Minibinder design against an acyl carrier protein

The target was an acyl carrier protein from unclassified Alphaproteobacteria.

Target sequence: MKSNPSESEILDWCMGYLARTFKTPVDRIRPHAKFARLGMDSAASVFFLMELEEWLGVELPTEIVFAYPTPAELARHVAERHMSESSAKGPVG

Starting binder, the first template: SQFERFVILAELNFTRDVSEHIEESERNGPLSGTLEEYIESLLPDIPSQLERFQAEMAERNRRNQ

In silico complex, binder last:
């Protein structure tokens, strides 16, 4: 469980996961390249989400990897979502 | 619930792949095959992914015991 990780911590986690999963050195993974270019198919995306949710301690929408299809975009969105849910009962919108 | 996630993502990715193929053919003219041939080339991927999904779920269940 990781309470309130920053965008950079989330990005680092995603990059580490991808490096381990696809057996690719982390410095060869482009944060703005799509997950699909690394070979992340629908099955792999489910497991990525499972492990990310376990690490964060929260549930995420399934479509998030489709909607934010790069490590950088996903990390930014998750960081914004995580902060919004943890800090506000009535978000501005 | 993990099966539902797989189904949702498989549908989204399949739909996007087909849409992008159509858009590319509109810009570049007929691609190297028919749309039906392209769709048929995508179809085997879904059962293959499902099989890998089920195997990995079984492996994770063994590790958690």
């Amino acid at each position: 469980m990781k309470s309130n990780p920053s965008e950079s911590e989330i990005l680092d986690w995603c990059m580490g996961y991808l490096a381990r999963t696809f057996k690719t050195p982390v410095d060869r993974i482009r944060p703005h390249a799509k997950f699909a270019r690394l070979g992340m198919d629908s099955a792999a995306s489910v497991f990525f989400l499972m492990e990310l949710e376990e690490w964060l301690g929260v549930e995420l929408p399934t479509e998030i990897v489709f909607a934010y299809p790069t490590p950088a975009e996903l990390a930014r969105h998750v960081a914004e979502r995580h902060m919004s849910e943890s800090s506000a009962k009535g978000p501005v919108g | 619930s993990q099966f539902e996630r797989f189904v949702i993502l498989a549908e989204l990715n399949f739909t996007r792949d087909v849409s992008e193929h159509i858009e590319e053919s509109e810009r570049n003219g007929p691609l190297s095959g028919t749309l039906e041939e392209y769709i048929e080339s995508l179809l085997p991927d879904i059962p293959s992914q499902l099989e890998r999904f089920q195997a990995e779920m079984a492996e994770r269940n063994r590790r958690n015991q």

All structures and binding effects described here, however plausible, were computed and not measured.

1. Relative to the template, R5M made the predicted interaction with the target far weaker. In the binder's first helix, R5 had formed a salt bridge with target E53, hydrogen-bonded to target T62 and the L60 backbone, and rested against target V46 and T62. With methionine, the candidate could not be placed reliably on the target. Methionine is long and flexible but has no charge or side-chain hydrogen-bond donor, which suggested that the starting design leaned on those polar contacts.

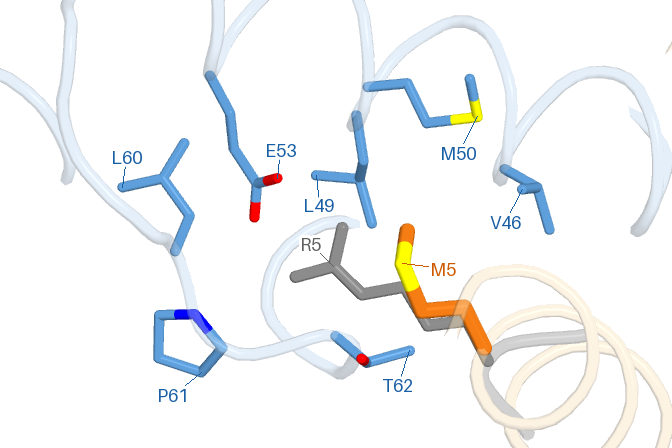
Binder mutation R5M, with the old side chain in gray, the new one in orange, and target residues including V46, E53, L60 and T62 in blue. Only one of the repeated predictions is pictured each time, with dashes for its possible hydrogen bonds; some don't hold up in repeat predictions, and the text doesn't count them.

2. Where R5Y was made, the binder's predicted affinity fell steeply. No dependable bound arrangement emerged, so there were no new contacts to inspect. Tyrosine has a hydroxyl, but on a rigid ring it probably could not reproduce arginine's links to target E53, L60 and T62.

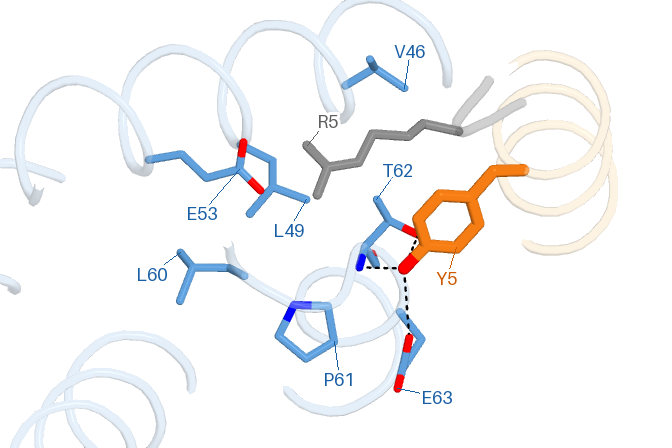
Binder mutation R5Y, with target residues including V46, E53, L60 and T62.

3. R5P greatly destabilized the modelled complex, and the binder's position was again unresolved. Proline cannot supply the polar contacts of R5 and also lacks the backbone NH that a helix uses, so it may have disturbed the first helix as well. The starting design remained the template.

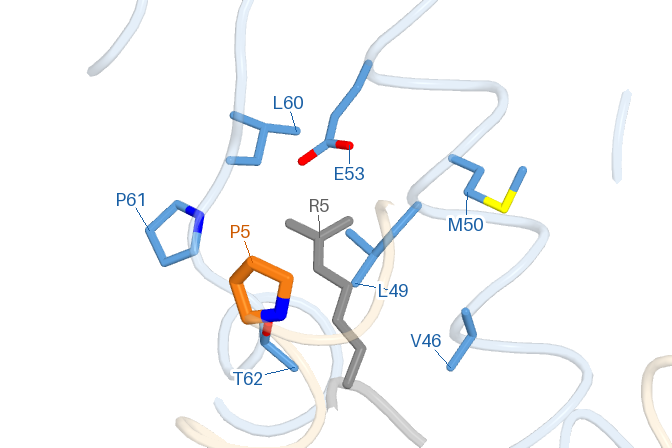
The R5P candidate laid onto the template's pose, with target residues including E53, L60 and T62.

4. Compared with the template, G33Q strengthened the predicted interaction. This position lay in the binder's loop, where neither glycine nor glutamine kept up any contact with the target, so the contacts did not explain the gain. Replacing a flexible glycine may have limited movement between the helices. G33Q was carried forward.

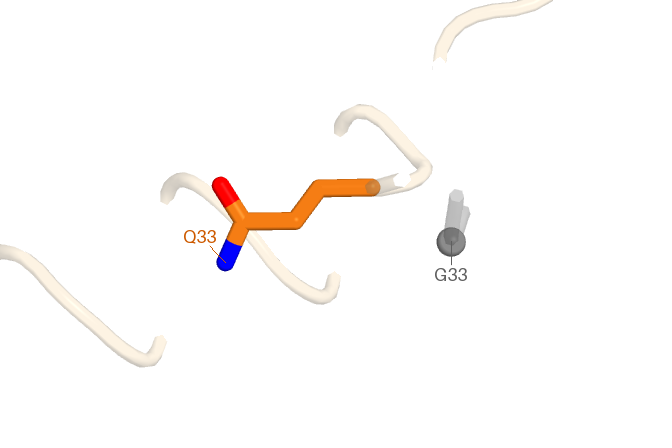
G33Q in the binder's loop, with no target residue near enough to draw.

5. With E36P, the binder's predicted affinity was essentially preserved. Position 36, early in the binder's second helix, made no lasting target contact before or after. Proline is often tolerated in the first turn of a helix, which may be why it cost nothing evident here. The template stayed as it was.

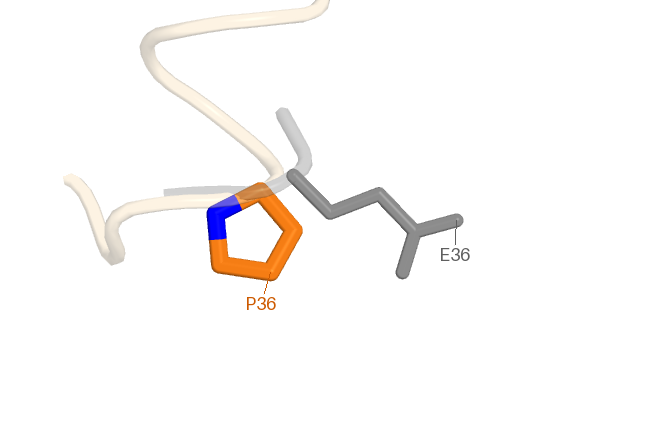
Binder mutation E36P, with no target residue in drawing range.

6. E36P, Y38V and P44A together stabilized the modelled complex. All lay in the binder's second helix, and none of the old or new residues engaged the target steadily, so any cause was presumably indirect. Alanine suits the middle of a helix better than proline, and valine in place of tyrosine could alter the binder's internal packing. E36P alone had been neutral, but the other mutations were not isolated, and the gain could be assigned only to the set. This candidate became the template.

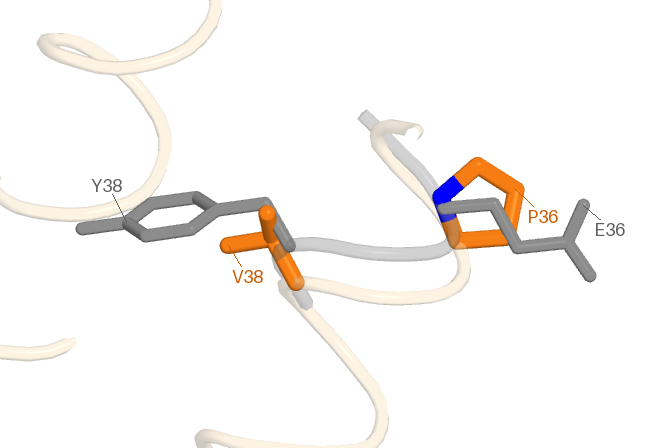
Binder mutations E36P and Y38V, with no target residue close enough to show.

7. Relative to the template, R16M, F53Y and M57Q made the predicted interaction weaker. Binder M16 still lay against target F66, as the arginine had. In the second helix, Y53 kept target F47 but exchanged target V46 for A43, while Q57 kept target F47 and lost M50. Binder Q49 also lost its contact with target D41 and its hydrogen bond to the S42 backbone. New contacts from binder F6 to target V46, and from binder L9 to target S42 and V46, evidently did not compensate. Adding polar groups over a hydrophobic patch was one plausible cause.

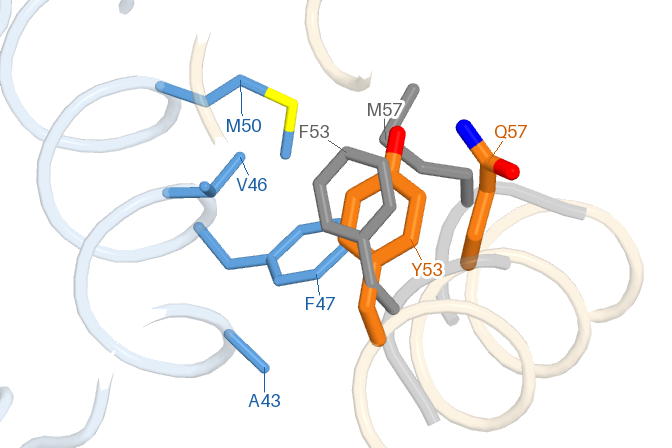
Binder mutations F53Y and M57Q, with target A43, V46, F47 and M50.

8. Where H21Y was made, predicted affinity held about level. Neither histidine nor tyrosine at this first-helix position stayed in touch with the target. Elsewhere, binder M57 lost its contact with target M50, which suggested that this contact alone mattered little. The mutation was not kept.

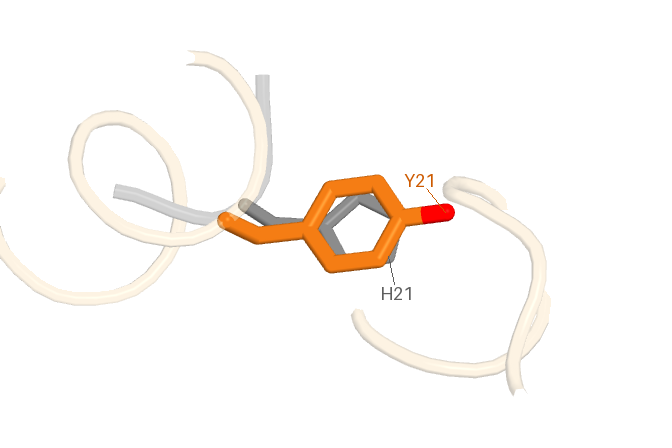
Binder mutation H21Y, with no target residue near enough to draw.

9. N28F left the stability of the modelled complex about unchanged. At the end of the binder's first helix, asparagine had no persistent target partner and phenylalanine found none. The extra hydrophobic surface apparently had nothing on the target to cover, and it was not carried forward.

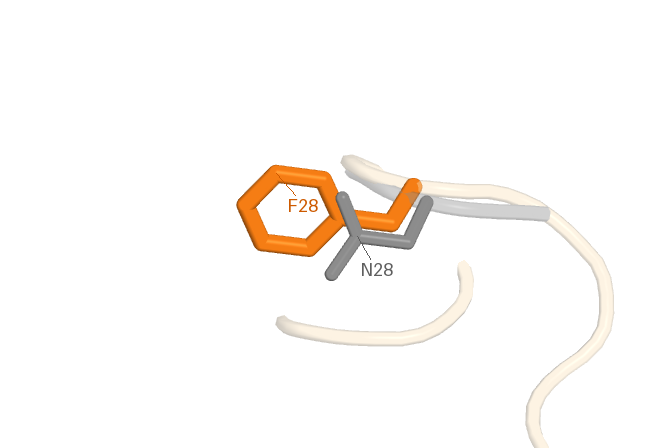
Binder mutation N28F, with no target residue in drawing range.

10. Against the template, R5E, A10M and R60V made the predicted interaction neither clearly stronger nor weaker. Binder E5 still touched target T62, but lost arginine's salt bridge and hydrogen bonds and put a negative charge near target E53. Binder V60 stayed against target F47 and M50 while giving up the packing and salt bridge with E51. Binder M10 kept the backbone hydrogen bond to target S42 and added packing on that serine, and binder M57 lost target M50. The contacts did not readily explain how so many losses were absorbed. M10 may have compensated, or the improved template may have depended less on R5. None of these mutations was kept.

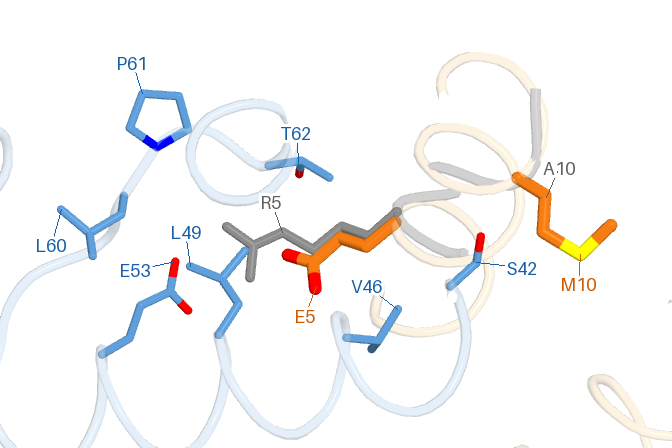
Binder mutations R5E and A10M, with target residues including S42, E53, L60 and T62.

11. Where N13L, Q49I and E56Y were made, predicted affinity dropped sharply. In the template, binder N13 had hydrogen-bonded to target S42, binder Q49 had bonded to that serine's backbone and touched target D41, and binder E56 had rested on target F47. The candidate gave no trustworthy bound structure. Leucine and isoleucine side chains cannot form hydrogen bonds, so a lost polar hold on target S42 was a reasonable inference, although the bulky tyrosine could also have contributed.

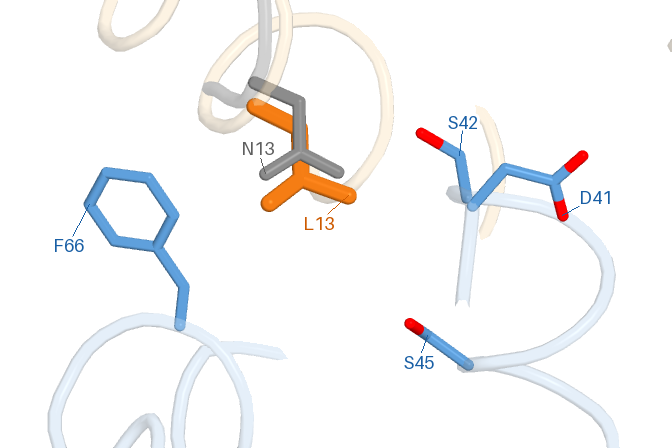
Binder mutation N13L, with the candidate laid onto the template's pose beside target D41, S42, S45 and F66.

12. E56M, M57F and R60I destabilized the modelled complex. Along the binder's second helix, M56 kept the contact with target F47, whereas F57 held target M50 but lost F47. Binder I60 still covered target F47 and M50 but no longer touched or paired with E51. Binder L9 gained a backbone hydrogen bond to target S42. A more hydrophobic face thus reached no additional target residues. The missing salt bridge may have contributed, though candidate 10 had lost it without a net penalty.

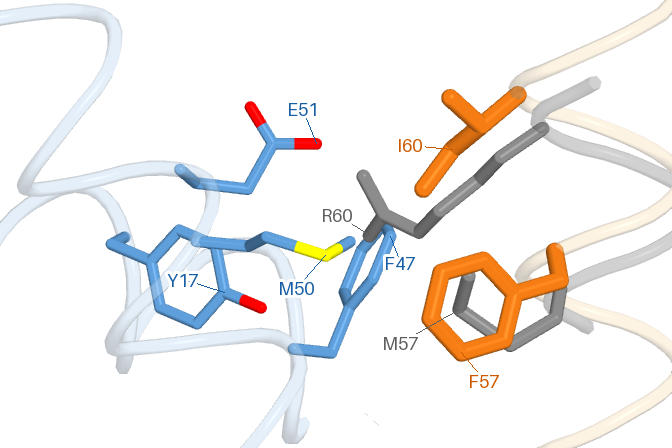
Binder mutations R60I and M57F, with target Y17, F47, M50 and E51.

13. Relative to the template, E4R left the predicted interaction about as strong as before. Although adjacent to binder R5, position 4 made no sustained target contact with either charge. Binder R5 picked up target V46 and binder F53 picked up target A43, without evident benefit. The template was unchanged.

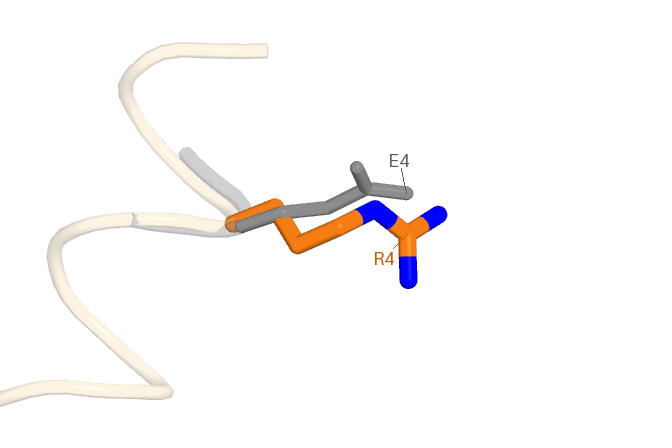
Binder mutation E4R, with no target residue close enough to show.

14. With R16W, the binder's predicted affinity declined. Both arginine and tryptophan lay against target F66 from the first helix. Binder R5 gained target V46 and binder L9 gained target S42 and V46, so the contacts did not account for the decline. A slender, flexible, charged side chain may suit this edge of the interface better than a large rigid ring. Candidate 7, which also replaced R16 with an uncharged residue, was consistent with that reading.

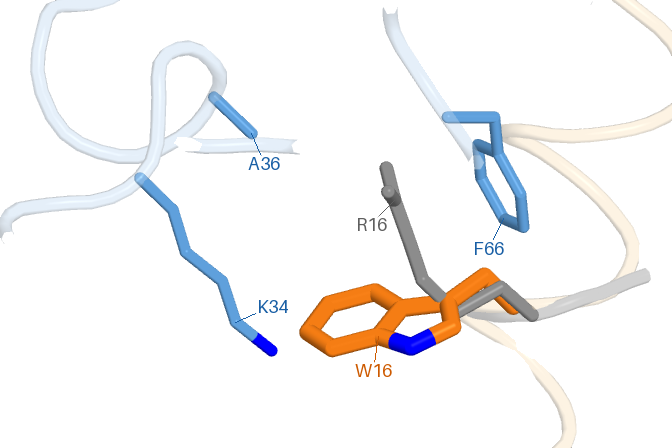
Binder mutation R16W, with target K34, A36 and F66.

15. E11R, L31P and P47G together stabilized the modelled complex. They sat in the binder's first helix, loop and second helix respectively, and none had a stable target contact before or after. Binder L9, however, gained packing and a backbone hydrogen bond with target S42. A stiffer loop, removal of a helical proline or the charge reversal might each have helped seat the helices, but their effects could not be separated. All three mutations entered the template.

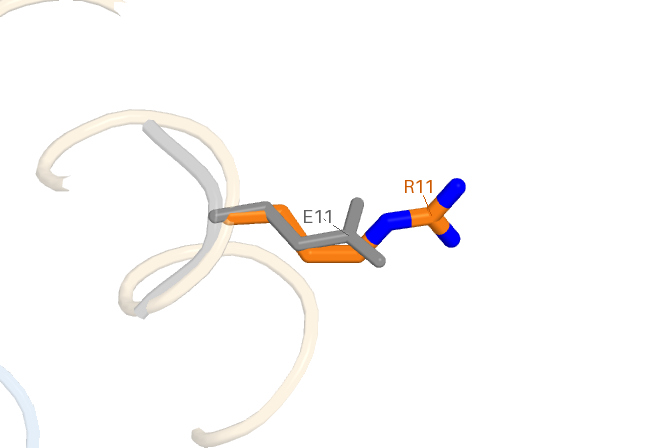
Binder mutation E11R, with no target residue near enough to draw.

16. Compared with the new template, Q49G, R52N and R60S made the predicted interaction far weaker. Binder Q49 had touched target D41 and hydrogen-bonded to the backbone of target S42 and A43, whereas glycine only grazed A43. Binder N52 lost the salt bridge to target D41. Binder S60 lost the salt bridge to target E51 and the packing on F47 and M50, and binder L9 let go of target S42. The shorter side chains probably left the second helix unable to reach the acidic residues on either side of the hydrophobic patch.

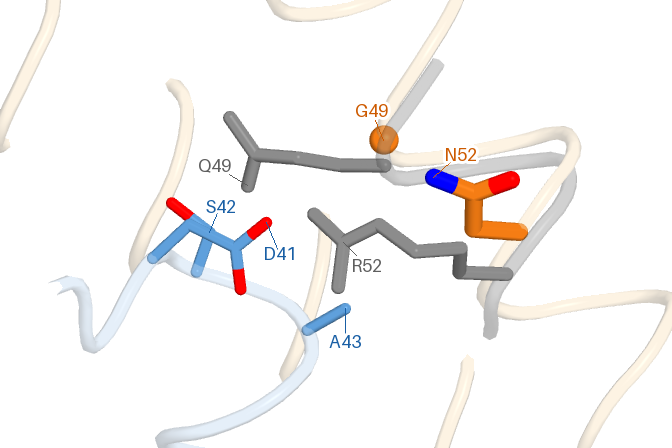
Binder mutations Q49G and R52N, with target D41, S42 and A43.

17. Where R5W, L9V and E56G were made, predicted affinity fell a long way. Binder W5 spread over target V46, L49, M50, E53 and T62, but made none of arginine's polar bonds. Binder L9 had nestled among target S42, S45, T62 and V65, of which valine reached only S42, and binder G56 merely brushed target F47. Binder Q2 lost target V46, and binder A10 lost its hydrogen bond to target S42. Binder Q49 traded its bond to the target A43 backbone for another to S42, and binder R60 gained a salt bridge with target E54. The broad tryptophan contact apparently could not offset the lost hydrogen bonds and thinner packing elsewhere.

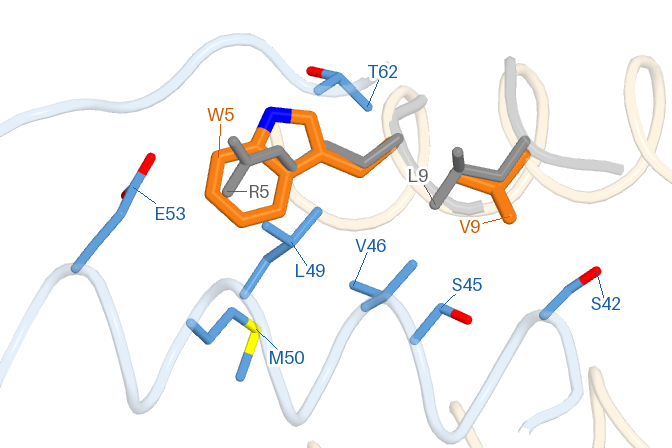
Binder mutations R5W and L9V, with target residues including S42, S45, V46, E53 and T62.

18. Q2L, R5Y and N13D, all in the first helix, destabilized the modelled complex. Binder L2 kept glutamine's contacts with target V46 and M50, and binder D13 kept the hydrogen bond to target S42. Binder Y5 lay against target V46, L49 and T62 but lost the polar links to E53, L60 and T62. Given candidate 2, R5Y was the likeliest cause, although a new negative charge facing an acidic target could also have counted.

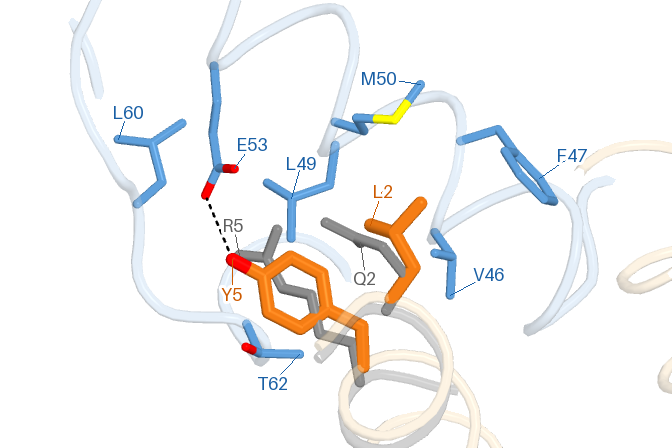
Binder mutations R5Y and Q2L, with target residues including V46, L49, M50, E53 and T62.

19. Relative to the template, A10G, F53L and E56D weakened the predicted interaction. Binder G10 lost the backbone hydrogen bond to target S42 and only skimmed it, and binder L9 stopped packing against that serine. Binder L53 kept target V46 but no longer reached F47, while binder D56 still touched target F47. Glycine may have loosened the first helix, and leucine may have been too small to span the hydrophobic patch. The candidate was set aside.

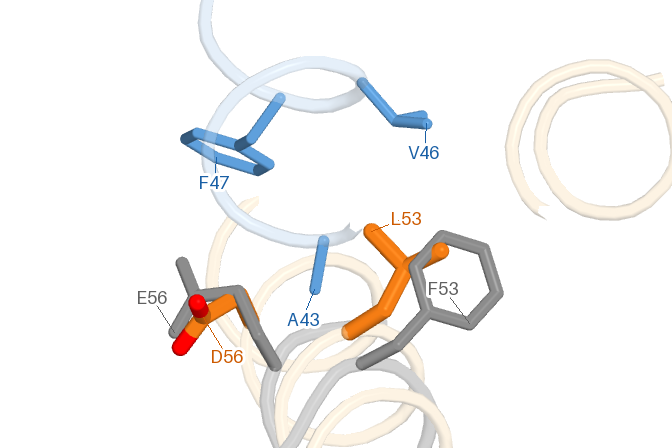
Binder mutations F53L and E56D, with target A43, V46 and F47.

The best design was candidate 15, which carried E11R, L31P, G33Q, E36P, Y38V, P44A and P47G. It was predicted to bind far better than the starting design, and its interface was modelled with confidence.

Final sequence: SQFERFVILARLNFTRDVSEHIEESERNGPPSQTLPEVIESLLADIGSQLERFQAEMAERNRRNQ

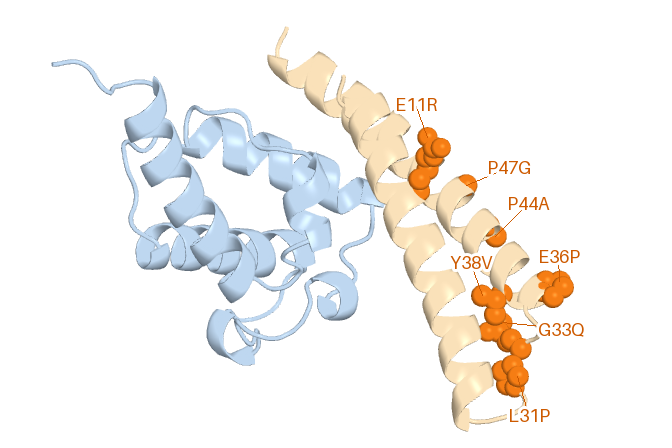
The whole final complex, with the target in pale blue, the binder in pale orange and the side chains that differ from the start as orange spheres.

The predictions favored keeping the original contact residues and adjusting the scaffold behind them. Every retained mutation lay outside the steady interface, so the gains probably came from how the helices were held. Removal of mid-helix prolines featured in both successful combinations, though it was never tested alone.

On the binder's first helix, the favored arrangement had arginine at 5 for target E53, L60 and T62, leucine at 9 reaching target S45, T62 and V65, a hydrogen-bonding side chain at 13 for target S42, and arginine at 16 against target F66. Binder F6, I8 and L12 added hydrophobic packing but were never varied. On the second helix, it had glutamine at 49 for the backbone of target S42 and A43, phenylalanine at 53 and methionine at 57 over the hydrophobic patch around target F47, and arginines at 52 and 60 for target D41 and E51.

Only binder positions 5 and 16 in this interface were tested singly, and one combination tolerated the loss of both R5 and R60. Within those limits, the predictions favored hydrophobic cover for target V46, F47 and M50, bordered by long polar and positively charged side chains. They disfavored aromatic rings at binder positions 5 and 16, shortened contact residues, and hydrophobic replacements for the side chains that hydrogen-bond to target S42.